# Mutating a minibinder against ribosomal protein bL12

The target is large ribosomal subunit protein bL12 from Burkholderia cenocepacia.

Target sequence: MAIAKEDILAAVEGMTVLELNELVKAFEEKFGVSAAAVAVAGPAGGGAAAAAEEKTEFTVVLAEAGANKVSVIKAVRELTGLGLKEAKDLVDGAPKPIKEGVDKAAAEEAKKKLEEAGAKVEVK

Starting binder sequence: SREARDVQRLLPMFFDWEDTKEKIANAKARIAAGKARPGDEANVVRNTRKAKRLHRILMVKVTAGLRKYPKQLNLQSMRAILNQ

Every structure and outcome here comes from computed predictions, not from measurement.

## Step 1: R2P and E18L

R2P with E18L likely leaves complex formation unaffected, so the starting design remains the template, meaning the best design so far. Both positions are on binder helix 1. Position 2 makes no lasting contact as arginine or proline. E18 rests against target L84, and leucine takes over that contact. Pairing two leucines looks attractive, but glutamate's methylene groups can already supply some nonpolar surface.

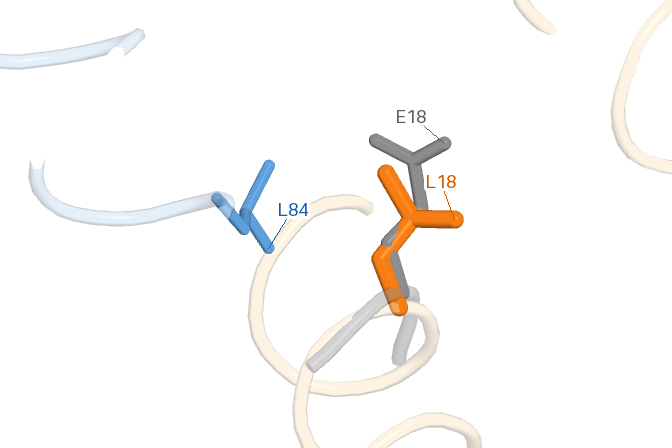
E18L beside target L84, with the old side chain in gray, the new one in orange and the target in blue. Each close-up shows one of several predicted models, with close polar atoms joined by dashes; the description keeps to bonds found in a majority of the models.

## Step 2: F15V

The mutation here is F15V, and predicted binding holds. On helix 1, F15 lies against target I73 and K88. The smaller valine keeps K88 but trades I73 for target L84 and K85. Binder L11 picks up target K69, I73 and K88, while binder F14 leaves target V70. These gains and losses seem to cancel, and the template stays.

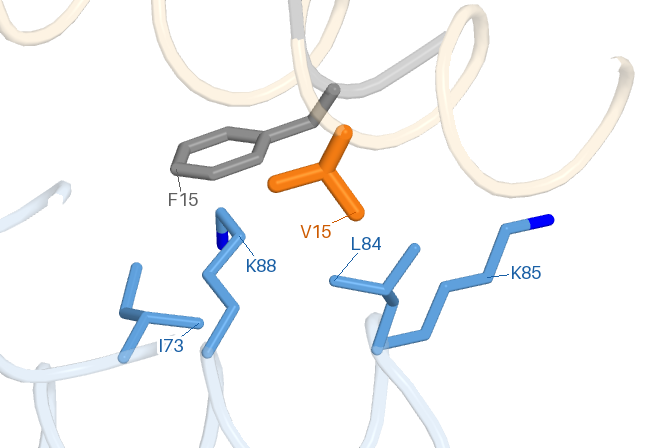
F15V among target I73, L84, K85 and K88.

## Step 3: E18L

Judged against the template, E18L alone probably confers diminished binding in the model, and it is not kept. Where glutamate sits against target L84, this leucine only grazes it, though binder N74 adds packing with target K69. A more hydrophobic side chain presumably earns little unless it gets buried.

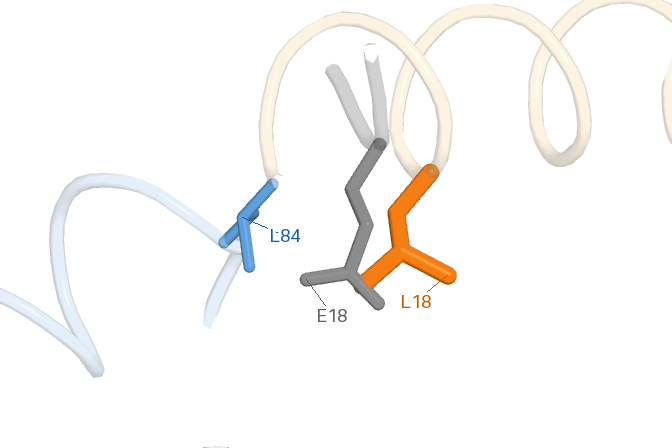
E18L next to target L84.

## Step 4: M78W

Against the target, the M78W form is predicted to perform far worse than the template. M78, on binder helix 3, touches target V70. The mutant cannot be placed reliably on the target, so its contacts are unknown. A plausible reading is that a rigid, bulky indole does not fit where flexible methionine does. Methionine stays.

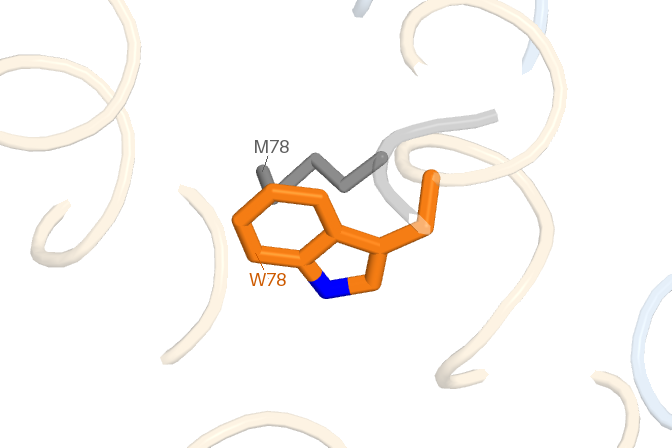
M78W, with the old binder overlaid on the new pose and no target residue near enough to draw.

## Step 5: M13I and Q76I

With M13I and Q76I, modelled engagement of the target persists essentially unchanged. Neither position 13 on helix 1 nor position 76 on helix 3 holds a target contact before or after. Binder L73 gains a backbone hydrogen bond to target N68, with no evident benefit, and neither mutation is carried forward.

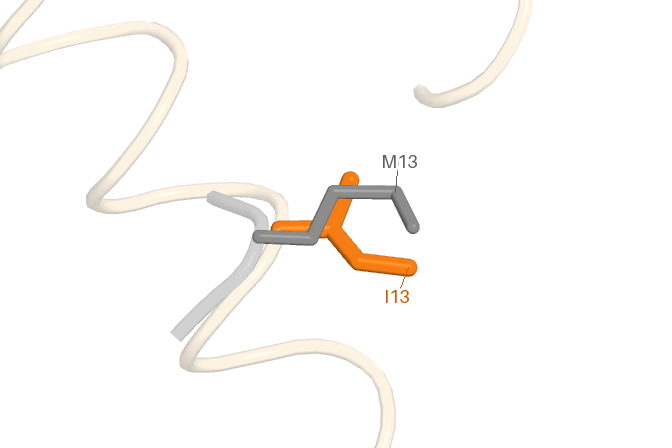
M13I, with no target residue within drawing distance.

## Step 6: S77K and M78I

After S77K and M78I, the binder is expected to bind far more loosely, and both are dropped. In the template, S77 hydrogen-bonds to target N68, and both S77 and M78 lean on target V70. The variant has no dependable bound structure. Lysine may be too long to replace serine's short-range hydrogen bond, and branched isoleucine may fit poorly, but their effects cannot be separated.

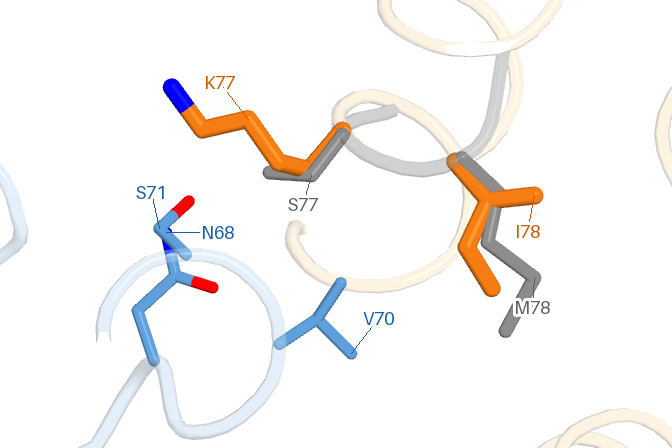
S77K and M78I near target N68, V70 and S71, with the old binder overlaid on the new pose.

## Step 7: E22F

E22F is predicted to disfavor complex formation, so glutamate stays. E22, on helix 1, forms a salt bridge with target R77. Phenylalanine has no charge to offer that arginine, which is the likely cost, although the mutant's placement is too uncertain to show what the ring does instead.

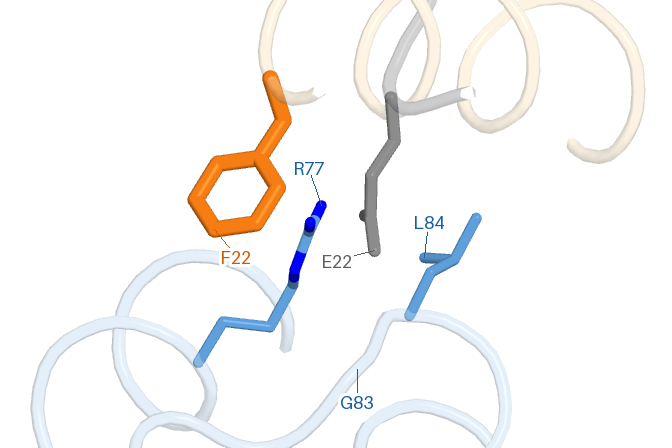
E22F with target R77, G83 and L84.

## Step 8: P12D

The mutation here is P12D, and predicted binding improves greatly. This variant becomes the template. The contacts do not explain the gain: neither residue at position 12 touches the target consistently, and binder M78 even loses its contact with target V70.

Proline lacks the backbone NH needed for helical hydrogen bonding, so replacing it may regularize helix 1. A negative charge may also suit this lysine-rich face of the target. Both ideas are inferences.

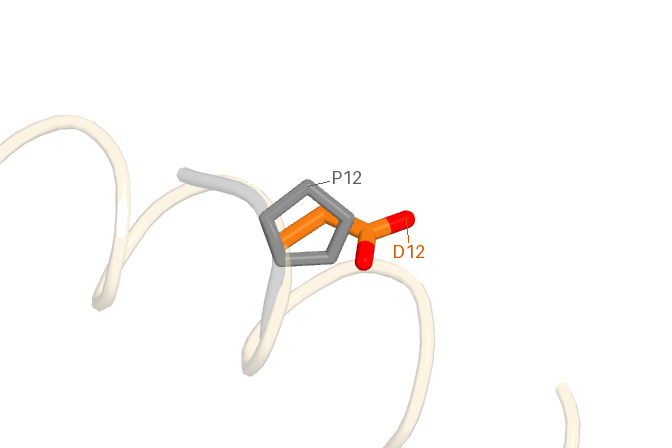
P12D, with no target residue close enough to show.

## Step 9: D6E and F15V

Judged against the template, D6E with F15V confers improved predicted binding, and both are carried forward. Position 6 on helix 1 has no stable target partner either way. Position 15 gives up target I73 and adds K85 while keeping L84 and K88, and the binder shifts on the target. Binder Q8 now hydrogen-bonds to target K69 and D92, and binder L11 settles against K69. In exchange, binder F14 leaves target V70, and binder E22 loses a hydrogen bond to the backbone of target L84.

The smaller valine may let the helix reseat. It was neutral in step 2, however, so any benefit seems to depend on the accompanying D12 or E6.

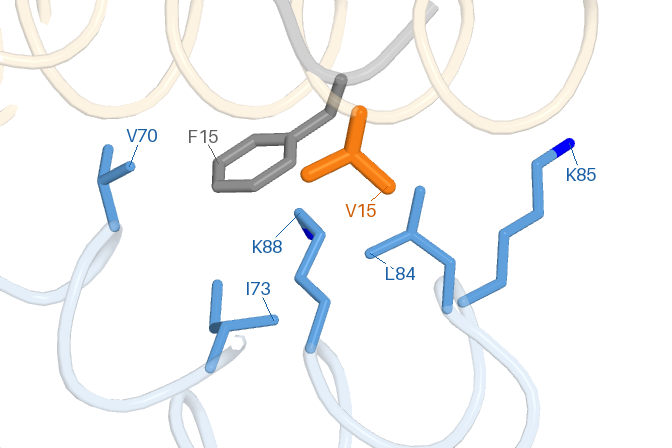
F15V with target V70, I73, L84, K85 and K88.

## Step 10: D12R and D16H

The form carrying D12R and D16H is computed to perform far worse against the target than the template, and is discarded. In the shifted template, D12 lies against target K88 and forms a salt bridge with it, despite the like charge of target D92 nearby. One helical turn along, binder D16 pairs with target K85.

R12 only brushes K88, and H16 has no lasting contact. Binder Q8 also loses its hydrogen bonds, and V15 lets go of target K85. New packing of binder L11 on target K88 and binder M78 on target V70 does not compensate. Removing acids that face lysines is the likely problem, though neither mutation is tested alone.

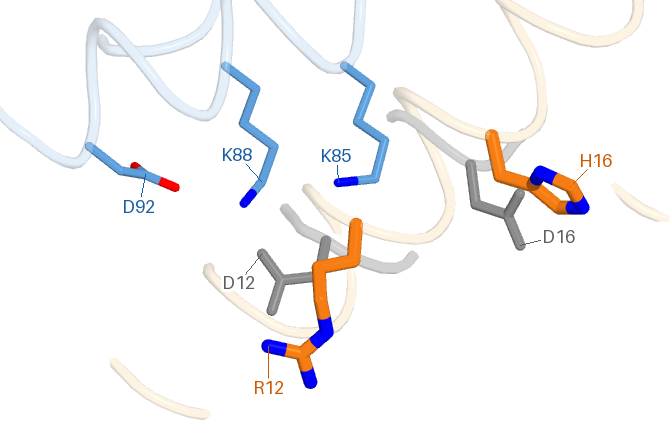
D12R and D16H with target K85, K88 and D92.

## Step 11: V15F and N26G

With V15F and N26G, predicted engagement of the target wanes, so the template stands. Phenylalanine regains target I73 at the expense of K85, and the other changes of step 9 reverse too. Binder F14 returns to target V70 and binder E22 to the target L84 backbone, while Q8 loses its hydrogen bonds and L11 leaves target K69.

That pattern points toward position 15. Still, although binder position 26 contacts nothing steadily, glycine there could destabilize helix 1 and share the blame.

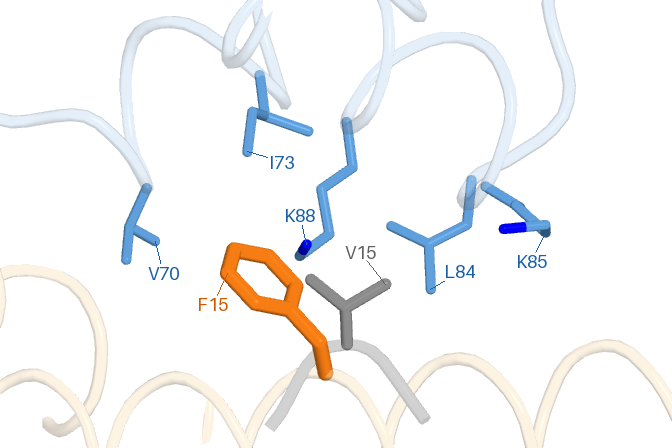
V15F with target V70, I73, L84, K85 and K88.

## Step 12: D12R and V15F

After D12R and V15F, the binder is expected to bind more loosely, and neither is kept. Arginine loses the salt bridge and packing that D12 has with target K88. F15 again swaps target K85 for I73, and the binder shifts, with the same gains and losses at Q8, L11, F14 and E22 as in step 11. The repetition ties that arrangement to phenylalanine, but the penalty could come from either mutation.

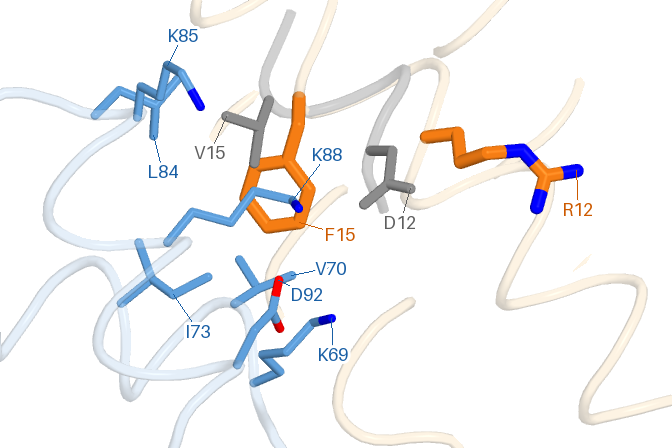
V15F and D12R with target K69, V70, I73, L84, K85, K88 and D92.

## Step 13: A80P

A80P likely leaves complex formation unaffected in the model, and the template is unchanged. Neither residue at this helix 3 position engages the target. Binder M78 regains target V70, while binder E18 leaves target L84 and binder D19 loses its salt bridge with target K85. Proline may be tolerated because it falls near the chain's end, beyond the contacting residues.

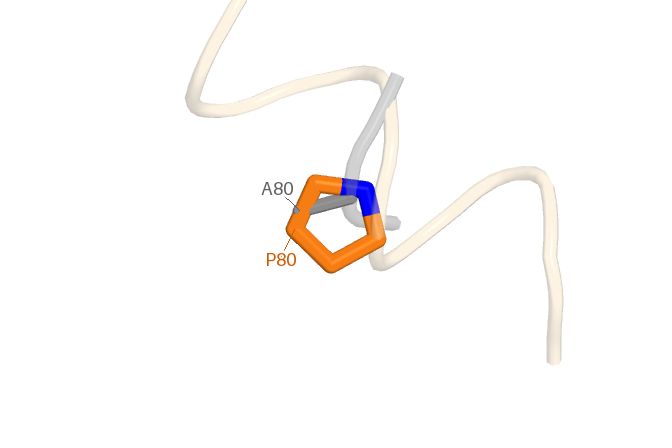
A80P, with no target residue near enough to appear.

## Step 14: E18L and M59I

The mutations here are E18L and M59I, and predicted binding improves slightly. Both enter the template. L18 lies against target L84 as glutamate did, and binder F14 recovers target V70. Position 59, on helix 2, makes no sustained target contact as either residue.

Leucine may suit the reseated helix better than it suited the starting design in steps 1 and 3, but M59I could equally be helping indirectly.

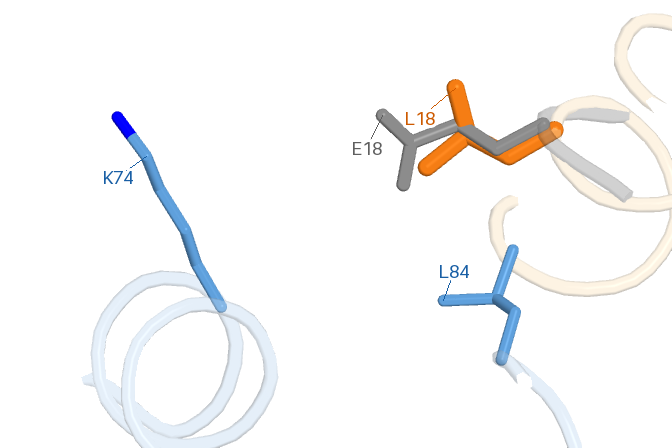
E18L with target K74 and L84.

## Step 15: D12W

Judged against the template, D12W confers sharply diminished predicted binding, so aspartate stays. Tryptophan still touches target K88 but cannot form the salt bridge, and the bridge between binder D19 and target K85 disappears too. Binder L11, E22 and M78 add packing with target K88, L84 and V70, respectively, without rescuing the result. Since this mutation comes alone, it suggests that position 12 needs more than the absence of proline, most likely a negative charge.

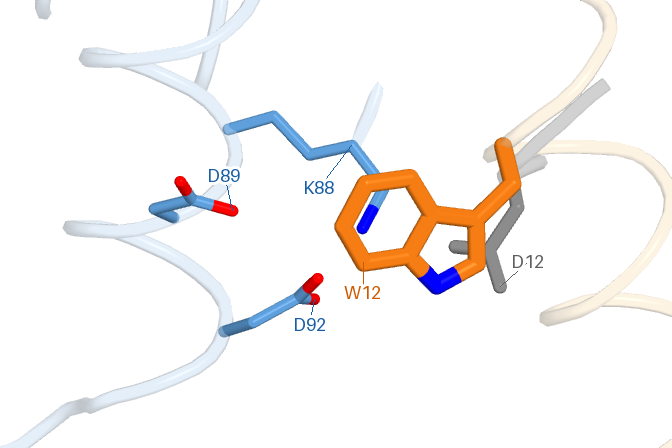
D12W with target K88, D89 and D92.

## The final design and what the target wants

The best design is the template from step 14, carrying D6E, P12D, F15V, E18L and M59I. It is predicted to bind far better than the start, with a confidently modelled interface.

Final sequence: SREAREVQRLLDMFVDWLDTKEKIANAKARIAAGKARPGDEANVVRNTRKAKRLHRILIVKVTAGLRKYPKQLNLQSMRAILNQ

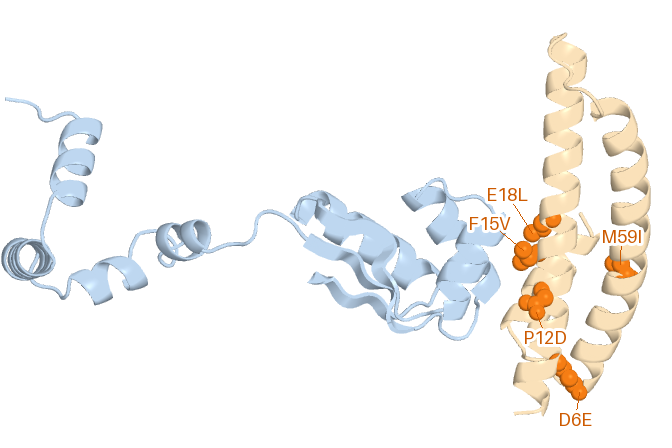
The final complex, with the target in pale blue, the binder in pale orange and side chains that differ from the start as orange spheres.

The predictions favor acids on binder helix 1 facing the target's basic residues: D12 with K88, D19 with K85, and E22 with R77. Aspartate at 12 has the strongest support. Between these acids, they favor modest hydrophobic side chains, with V15 against target L84 and K88 and, less certainly, L18 against L84. Both appear in improved designs only after D12 is in place, and only alongside other mutations. Binder Q8 supplies hydrogen bonds to target K69 and D92, while nonpolar L11 and F14 cover target K69 and V70.

On helix 3, the favored design retains the starting residues. L73 rests on target A67 and N68, the amide of N74 hydrogen-bonds to the backbone of target A67, K69 and V70, and small, polar S77 bonds to target N68 while touching V70.

The predictions argue against proline or tryptophan at binder position 12, phenylalanine at 22 and tryptophan at 78. From paired mutations only, they also discourage arginine at 12, histidine at 16, S77K with M78I, and restoring phenylalanine at 15 once the helix has reseated. Where salt bridges at position 12 are lost, added packing elsewhere does not restore predicted binding.